A minibinder against a clostridial DNA repair methyltransferase

We began with a minibinder of 73 residues, folded into three helices, with its second helix lying across the strands of its target, a methylated-DNA--protein-cysteine methyltransferase from Clostridia. All the structures and binding effects here were computed, not measured.

The target sequence: MPNKALFLTFYPSPIGRLTVVTTGEKLCRLAFPGEEHEGIMSDLKRKLPGTTINVDEGGSTCREIINQLDEYFSGSRFSFTIPMELYGTPFQLTVWSALREIPYGTTLSYGDIAEKIGRPKAARAVGQAVGRNPLGIIIPCHRVIGKNGQLIGFGGGLKIKEWLLNFEAKHVKTRQTSTGK

The starting binder: MSERERIRKALEKIFKEIEPLITKHFEPRSPQARRLYRLMLLAMAEDSEESLRRILREARELYREARRAARRQ

Here is the predicted structure of the unmutated complex.
């Protein structure tokens, strides 16, 4: 059968140019500006050998993904319904699933996540899995912080992590008032 | 270092020079901004020396255009 096609585009955002890779309708990669391009493509080719990579200027093949990102950065979206295609170990998939449960505008520690997944002594391994998150923002790795509130380890850099946390803290107040409509 | 690697380094350097000029002097959806993003995406997607040389040639043309726009400011 024919090989899977991947579609590659940029999304301009307040935190810089994001790299978006899809299979058309499913999001495979969302990378921050600080992530290395060679690493992104090398990882995808290893996990999906024989795929074709197509430039999707303007993101025409992934409009719903683009729309939800637009809504997020406007402060009007607090969760995502984007279909995802994730590649990882069972442990990584478990950690990433737990990250998705962290509410908008809140944070948990790496130890909290370890406890949540039934592995309370695995905070270091959780940190490694959080750092390997393929879908920045969508899987909210920025909402995981150090035990004392420290911003530690982030693929896009700590400035982006801080920006996302402050952005969500600002707009969570709008969410609370909008539900009273 | 292979010729492909040399071309990729040249692309990395020129894109770092072009992007600030484009974002300052052209609208985000302008033909120039679209050309920049397309060239950057193709450089990520392509792996042949021939393709990368073509991308570099086009990036140099865009750089000259961006430099001319900057001088009008």
């Amino acid at each position: 059968m024919p090989n899977k096609a991947l579609f590659l585009t940029f999304y301009p955002s307040p935190i810089g140019r994001l790299t978006v890779v899809t299979t058309g309708e499913k999001l495979c990669r969302l990378a921050f500006p600080g992530e290395e391009h060679e690493g992104i493509m090398s990882d995808l080719k290893r996990k999906l050998p024989g795929t074709t990579i197509n430039v999707d200027e303007g993101g025409s093949t992934c409009r719903e993904i683009i729309n939800q990102l637009d809504e997020y950065f406007s402060g009007s979206r607090f969760s995502f319904t984007i279909p995802m295609e994730l590649y990882g170990t069972p442990f990584q998939l478990t950690v990433w699933s737990a990250l998705r449960e962290i509410p908008y505008g809140t944070t948990l520690s790496y130890g909290d996540i370890a406890e949540k997944i039934g592995r309370p002594k695995a905070a270091r391994a959780v940190g490694q899995a959080v750092g390997r998150n393929p879908l920045g923002i969508i899987i909210p790795c920025h909402r995981v912080i150090g035990k004392n509130g420290q911003l530690i380890g982030f693929g896009g850099g700590l400035k982006i992590k801080e920006w996302l946390l402050n952005f969500e803290a600002k707009h969570v107040k709008t969410r609370q008032t909008s539900t009273g409509k | 270092m292979s010729e492909r690697e040399r071309i990729r380094k040249a692309l990395e350097k020129i894109f770092k020079e072009i992007e600030p000029l484009i974002t300052k002097h052209f609208e985000p959806r302008s033909p120039q901004a679209r050309r920049l993003y397309r060239l950057m995406l193709l450089a990520m997607a392509e792996d042949s020396e021939e393709s990368l040389r073509r991308i570099l040639r086009e990036a140099r043309e865009l750089y000259r255009e961006a430099r001319r726009a900057a001088r009008r400011q």

At the center of the interface, the binder's Tyr37, Met40, Leu41 and Met44 gathered around the target's Phe10. Salt bridges joined binder Glu19 to target Arg17, and binder Arg38 to target Glu57. Each variant was built from, and compared with, the best design so far, which I'll call the baseline.

The first variant was R34N/A45F, in helix 2. Arg34 had only grazed target Glu57, and Ala45 had just reached target Ile53 and Val55. Our model estimated that the pair left binding about the same, so the baseline stood. Phe45 rested against Ile53 and Val55, Asn34 brushed target Pro12, and binder Arg29 and Ala33 met target Tyr11 and Pro12, respectively. Added contact was evidently not enough.

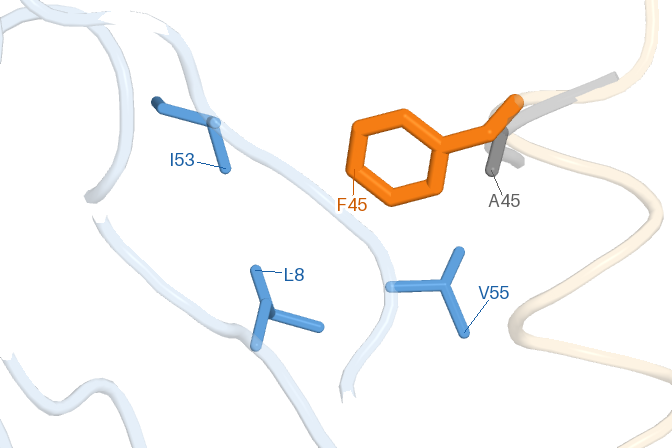
A45F near target Leu8, Ile53 and Val55, with the old side chain in gray, the new one in orange and target residues in blue. Dashes in these pictures mark polar contacts in a single prediction; a bond that most other predictions lack is treated as absent in the text.

E19A/R38E changed the residues that bridged to target Arg17 and Glu57. With both mutations made, the binder was predicted to grip far more loosely than the baseline, and it could not be placed reliably on the target. Losing both bridges, while setting an acid opposite Glu57, was the likely cause.

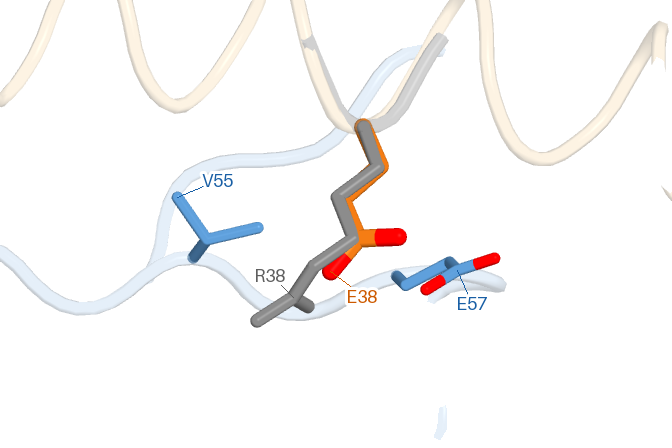
R38E laid onto the baseline pose, beside target Val55 and Glu57.

In M44T/A45F, the phenylalanine returned alongside a change at Met44, which had leaned on target Leu8, Phe10 and His37. My read of the prediction: probably a loss in affinity. No dependable pose emerged. Since Phe45 had been tolerated earlier, I suspected the short, polar threonine, although it was never tested alone.

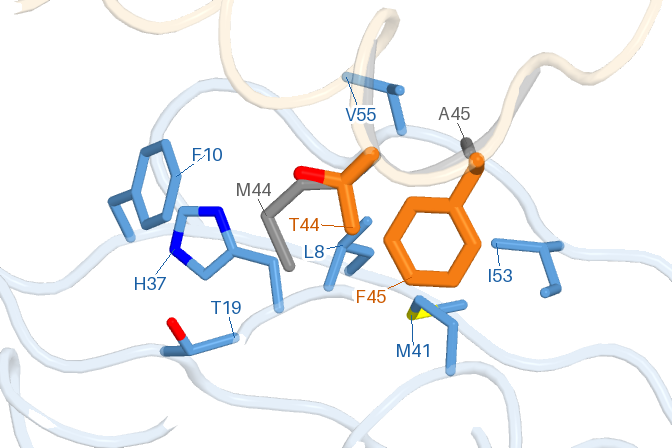
M44T/A45F laid onto the baseline pose, among target residues including Leu8, Phe10, His37 and Val55.

R34H/L41T replaced Arg34, at the fringe of target Glu57, and Leu41, which sat against target Leu8, Thr9, Phe10 and Val55. With these introduced, binding was expected to weaken. Again the pose was uncertain. Threonine may have been too small and polar for leucine's place, but the histidine could also have contributed.

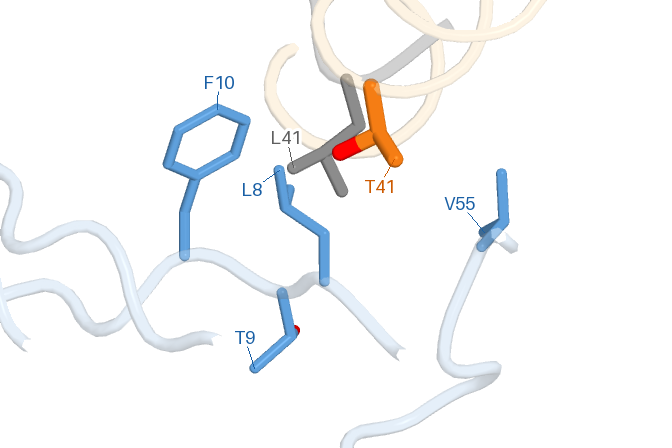
L41T with target Leu8, Thr9, Phe10 and Val55.

Next door, L42M altered a leucine that touched target Val55. In the model, the target found this binder an essentially unchanged partner. Met42 made no lasting contact, suggesting that the leucine's contact had mattered little.

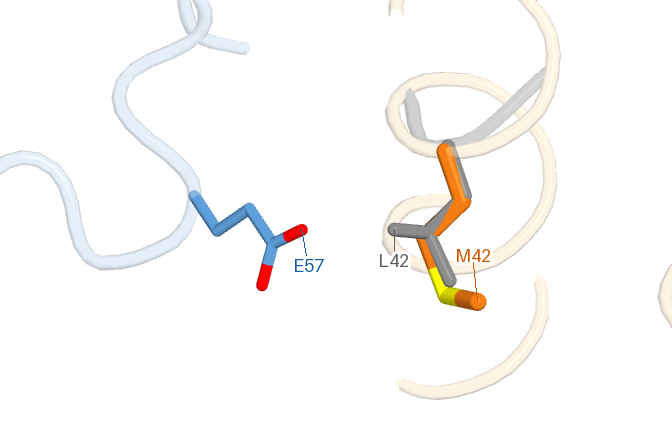
L42M, shown with target Glu57.

L21V/R54Q changed positions in helices 1 and 3, neither in steady contact with the target. The change seemed to help predicted binding, and this variant became the baseline. Neither new residue engaged the target, so the contacts did not explain the gain.

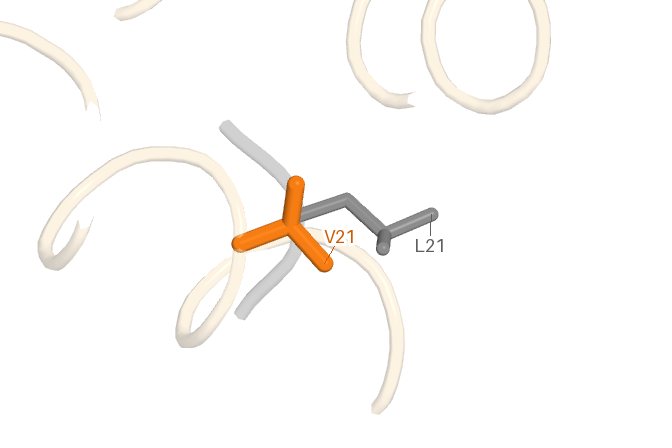
L21V, with no target residue close enough to draw.

Q54R then restored arginine in place of Gln54, which lay away from the interface. Our model estimated that binding hardly changed, and the baseline kept Gln54. Arg54 still made no steady contact. Because this variant differed from the start only by L21V, it pointed to Val21 as the source of the earlier gain, perhaps through the way the binder's helices fitted together.

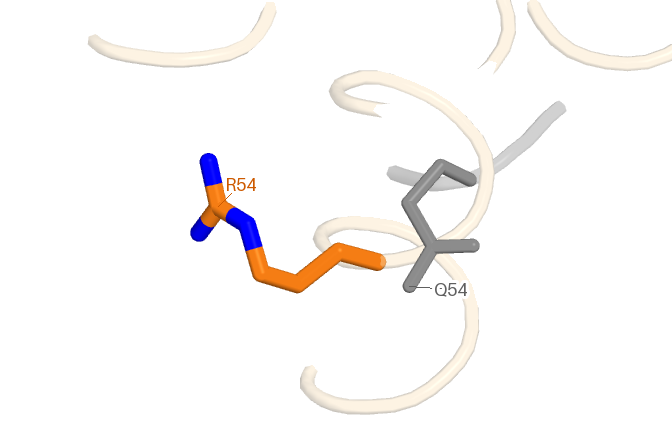
Q54R, with no target residue nearby.

Y37W/L41Y enlarged two central residues: Tyr37, which lay on target Phe10 and Arg17, and Leu41, on the target patch around Phe10 and Val55. Once these were made, the computed grip was looser than the baseline's. Trp37 additionally reached target Tyr11 and Pro12, and binder Lys16 bridged to target Glu36. Tyr41 hydrogen-bonded to the Phe10 backbone and met target Glu57, but left target Leu8 and Thr9, while binder Arg38 stopped resting against Glu57. The larger rings may have disturbed a close fit, though I couldn't separate their effects.

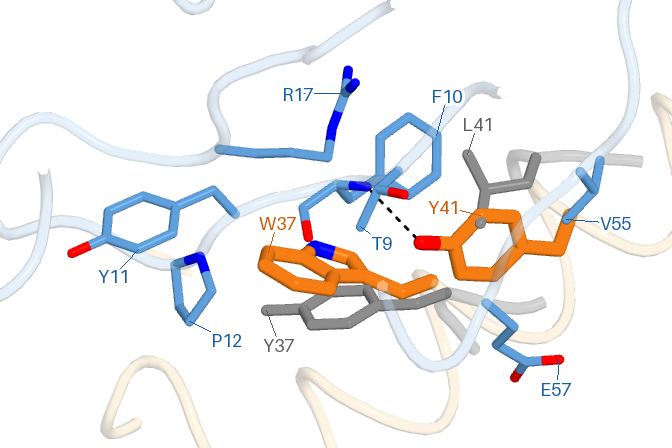
Y37W/L41Y among target residues including Phe10, Pro12, Arg17 and Glu57.

E19A, now alone, removed the acid paired with target Arg17. My read of the calculation was a probable loss in affinity. Ala19 had no steady partner, so the salt bridge appeared to be useful. The drop was smaller than with E19A/R38E, hinting that both mutations had counted there.

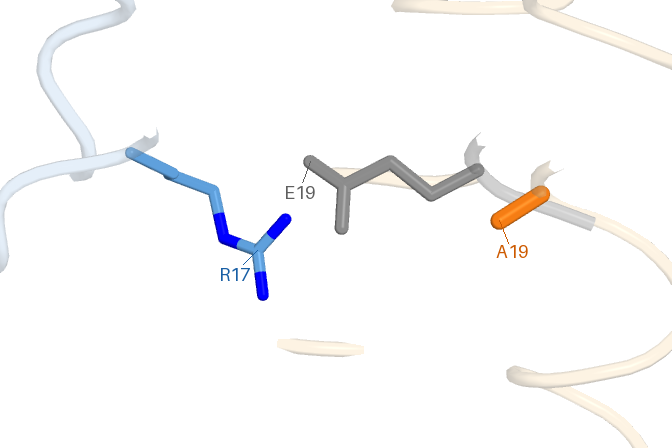
E19A with target Arg17.

L41M/L42N replaced the neighboring leucines that shared target Val55, with Leu41 also covering target Leu8, Thr9 and Phe10. With this pair introduced, binding was predicted to stay about the same. The binder's Met41 kept the leucine's contacts and added target Glu57, while Asn42 only skimmed Val55. A flexible hydrophobic side chain seemed an adequate substitute at position 41, but the baseline kept its leucines.

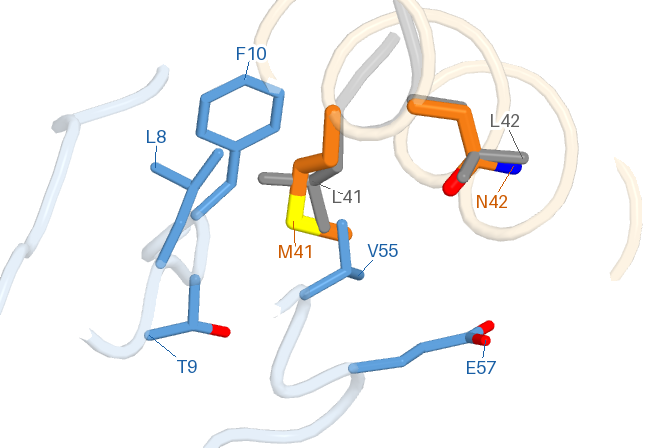
L41M/L42N with target Leu8, Thr9, Phe10, Val55 and Glu57.

R8Q/R38E combined a change at Arg8, which had no steady target contact, with charge reversal at Arg38, the partner of target Glu57. The target was expected to find this a looser partner. Glu38 lost hold of Glu57 and the pose shifted, bringing binder Pro28 onto target Ser13 and Pro14, and binder Ala45 onto target Val55. A salt bridge turned into repulsion was the simplest explanation, although R8Q was not ruled out.

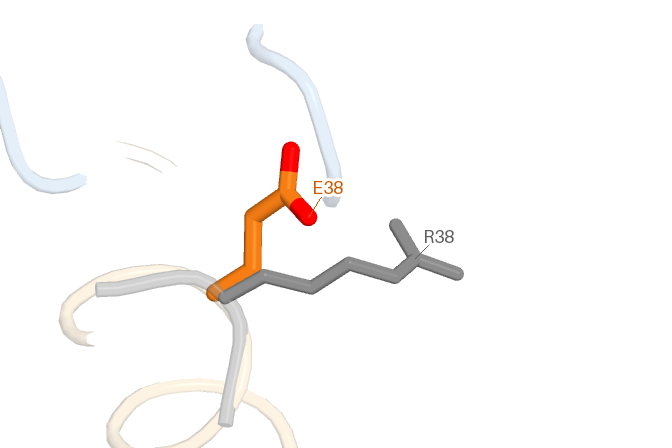
R38E, with the old binder laid onto the new pose and no target residue close enough to draw.

L41E put an acid where leucine had covered target Leu8, Thr9, Phe10 and Val55. The change seemed to hurt modelled binding. Glu41 kept those neighbors and even hydrogen-bonded to Thr9 and the Phe10 backbone, but binder Arg38 no longer lay against target Glu57. Burying a charge costs favorable interactions with water, and the new bonds probably failed to repay that cost.

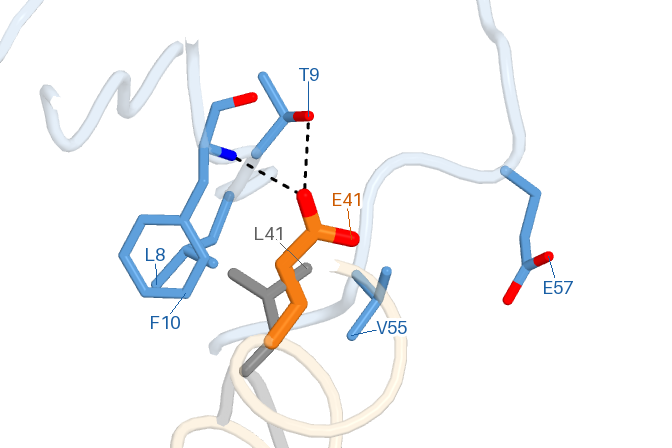
L41E with target Leu8, Thr9, Phe10, Val55 and Glu57.

E27G took us to the binder loop before helix 2, where Glu27 had no lasting contact with the target. Our model estimated that it boosted binding, and it joined the baseline. Gly27 stayed out of contact too, but nearby Arg29 settled against target Pro12. Glycine's backbone freedom, or the removal of a negative charge, may have let the loop approach.

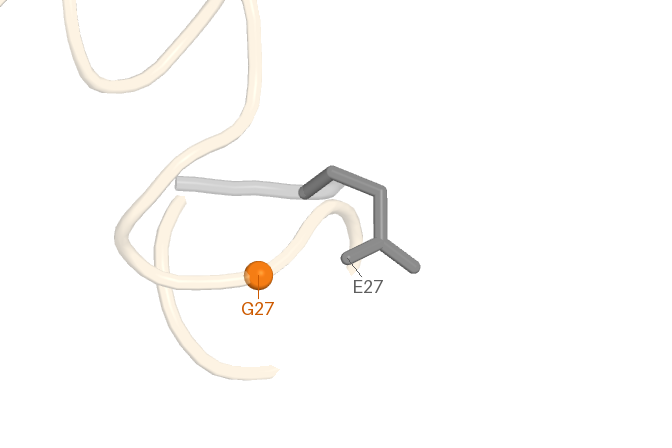
E27G, with no target residue in drawing range.

R72A trimmed an arginine at the end of helix 3, clear of the interface. With it made, the binder was predicted to grip about as tightly as the baseline, and the mutation was not kept. Ala72 was likewise out of contact, presumably too distant to matter.

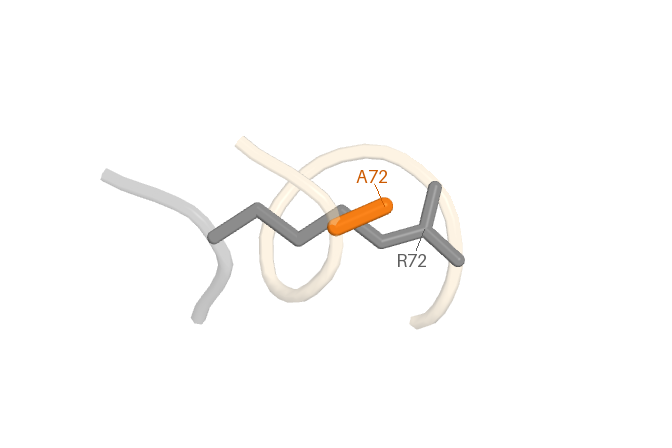
R72A, with no target residue close by.

A45V/E65D changed Ala45, which just reached target Ile53 and Val55, and Glu65, which had no steady target partner. My read of the prediction: probably a gain in affinity, and both mutations were carried forward. Val45 nestled against Ile53 and Val55, while Asp65 stayed off the target. That made valine the likelier contributor, though no variant isolated it. Phenylalanine had reached the same residues without a gain, so a compact shape may have suited this spot.

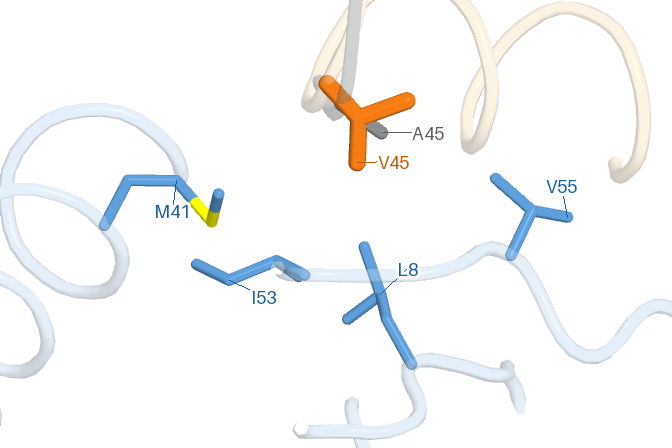
A45V with target Leu8, Met41, Ile53 and Val55.

That variant, carrying L21V/E27G/A45V/R54Q/E65D, was the best overall, and was predicted to bind far better than the start.

Its sequence: MSERERIRKALEKIFKEIEPVITKHFGPRSPQARRLYRLMLLAMVEDSEESLRQILREARELYRDARRAARRQ

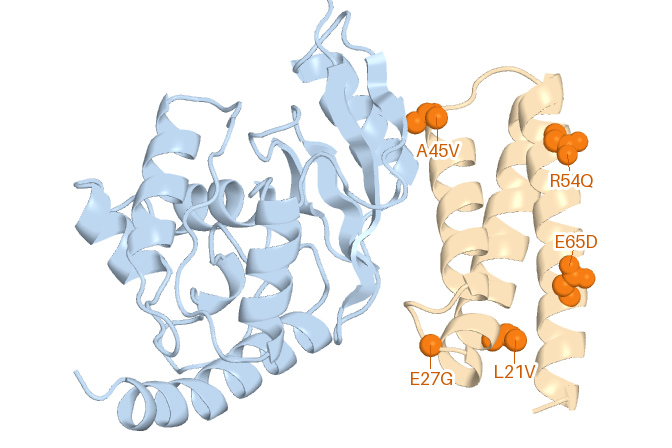
The whole final complex, with the target in pale blue, the binder in pale orange and side chains that differ from the start as orange spheres.

Its interface was modelled with confidence and retained the original salt bridges. Binder Arg29 hydrogen-bonded to the backbone of target Pro12 and paired with target Asp70, while binder Met44 also reached the target's Met41.

So what did this target want? The predictions favored a hydrophobic helix face over its Leu8, Phe10, Ile53 and Val55: on the binder, Tyr37, Met40, leucine or methionine at 41, a long nonpolar side chain at 44 and probably a compact one at 45. Around that core they favored complementary charges, with an acid at 19 for target Arg17, and arginines at 38 and 29 for target Glu57 and Asp70. Binder Val21 and Gly27 appeared to help indirectly, and positions 42, 54 and 72 tolerated the changes tried. The predictions argued against breaking the salt bridges or burying an acid at 41, even one that made hydrogen bonds. On the weaker evidence of paired mutations, they also disfavored threonine at 41 or 44, and bulkier aromatic residues at 37 and 41 together.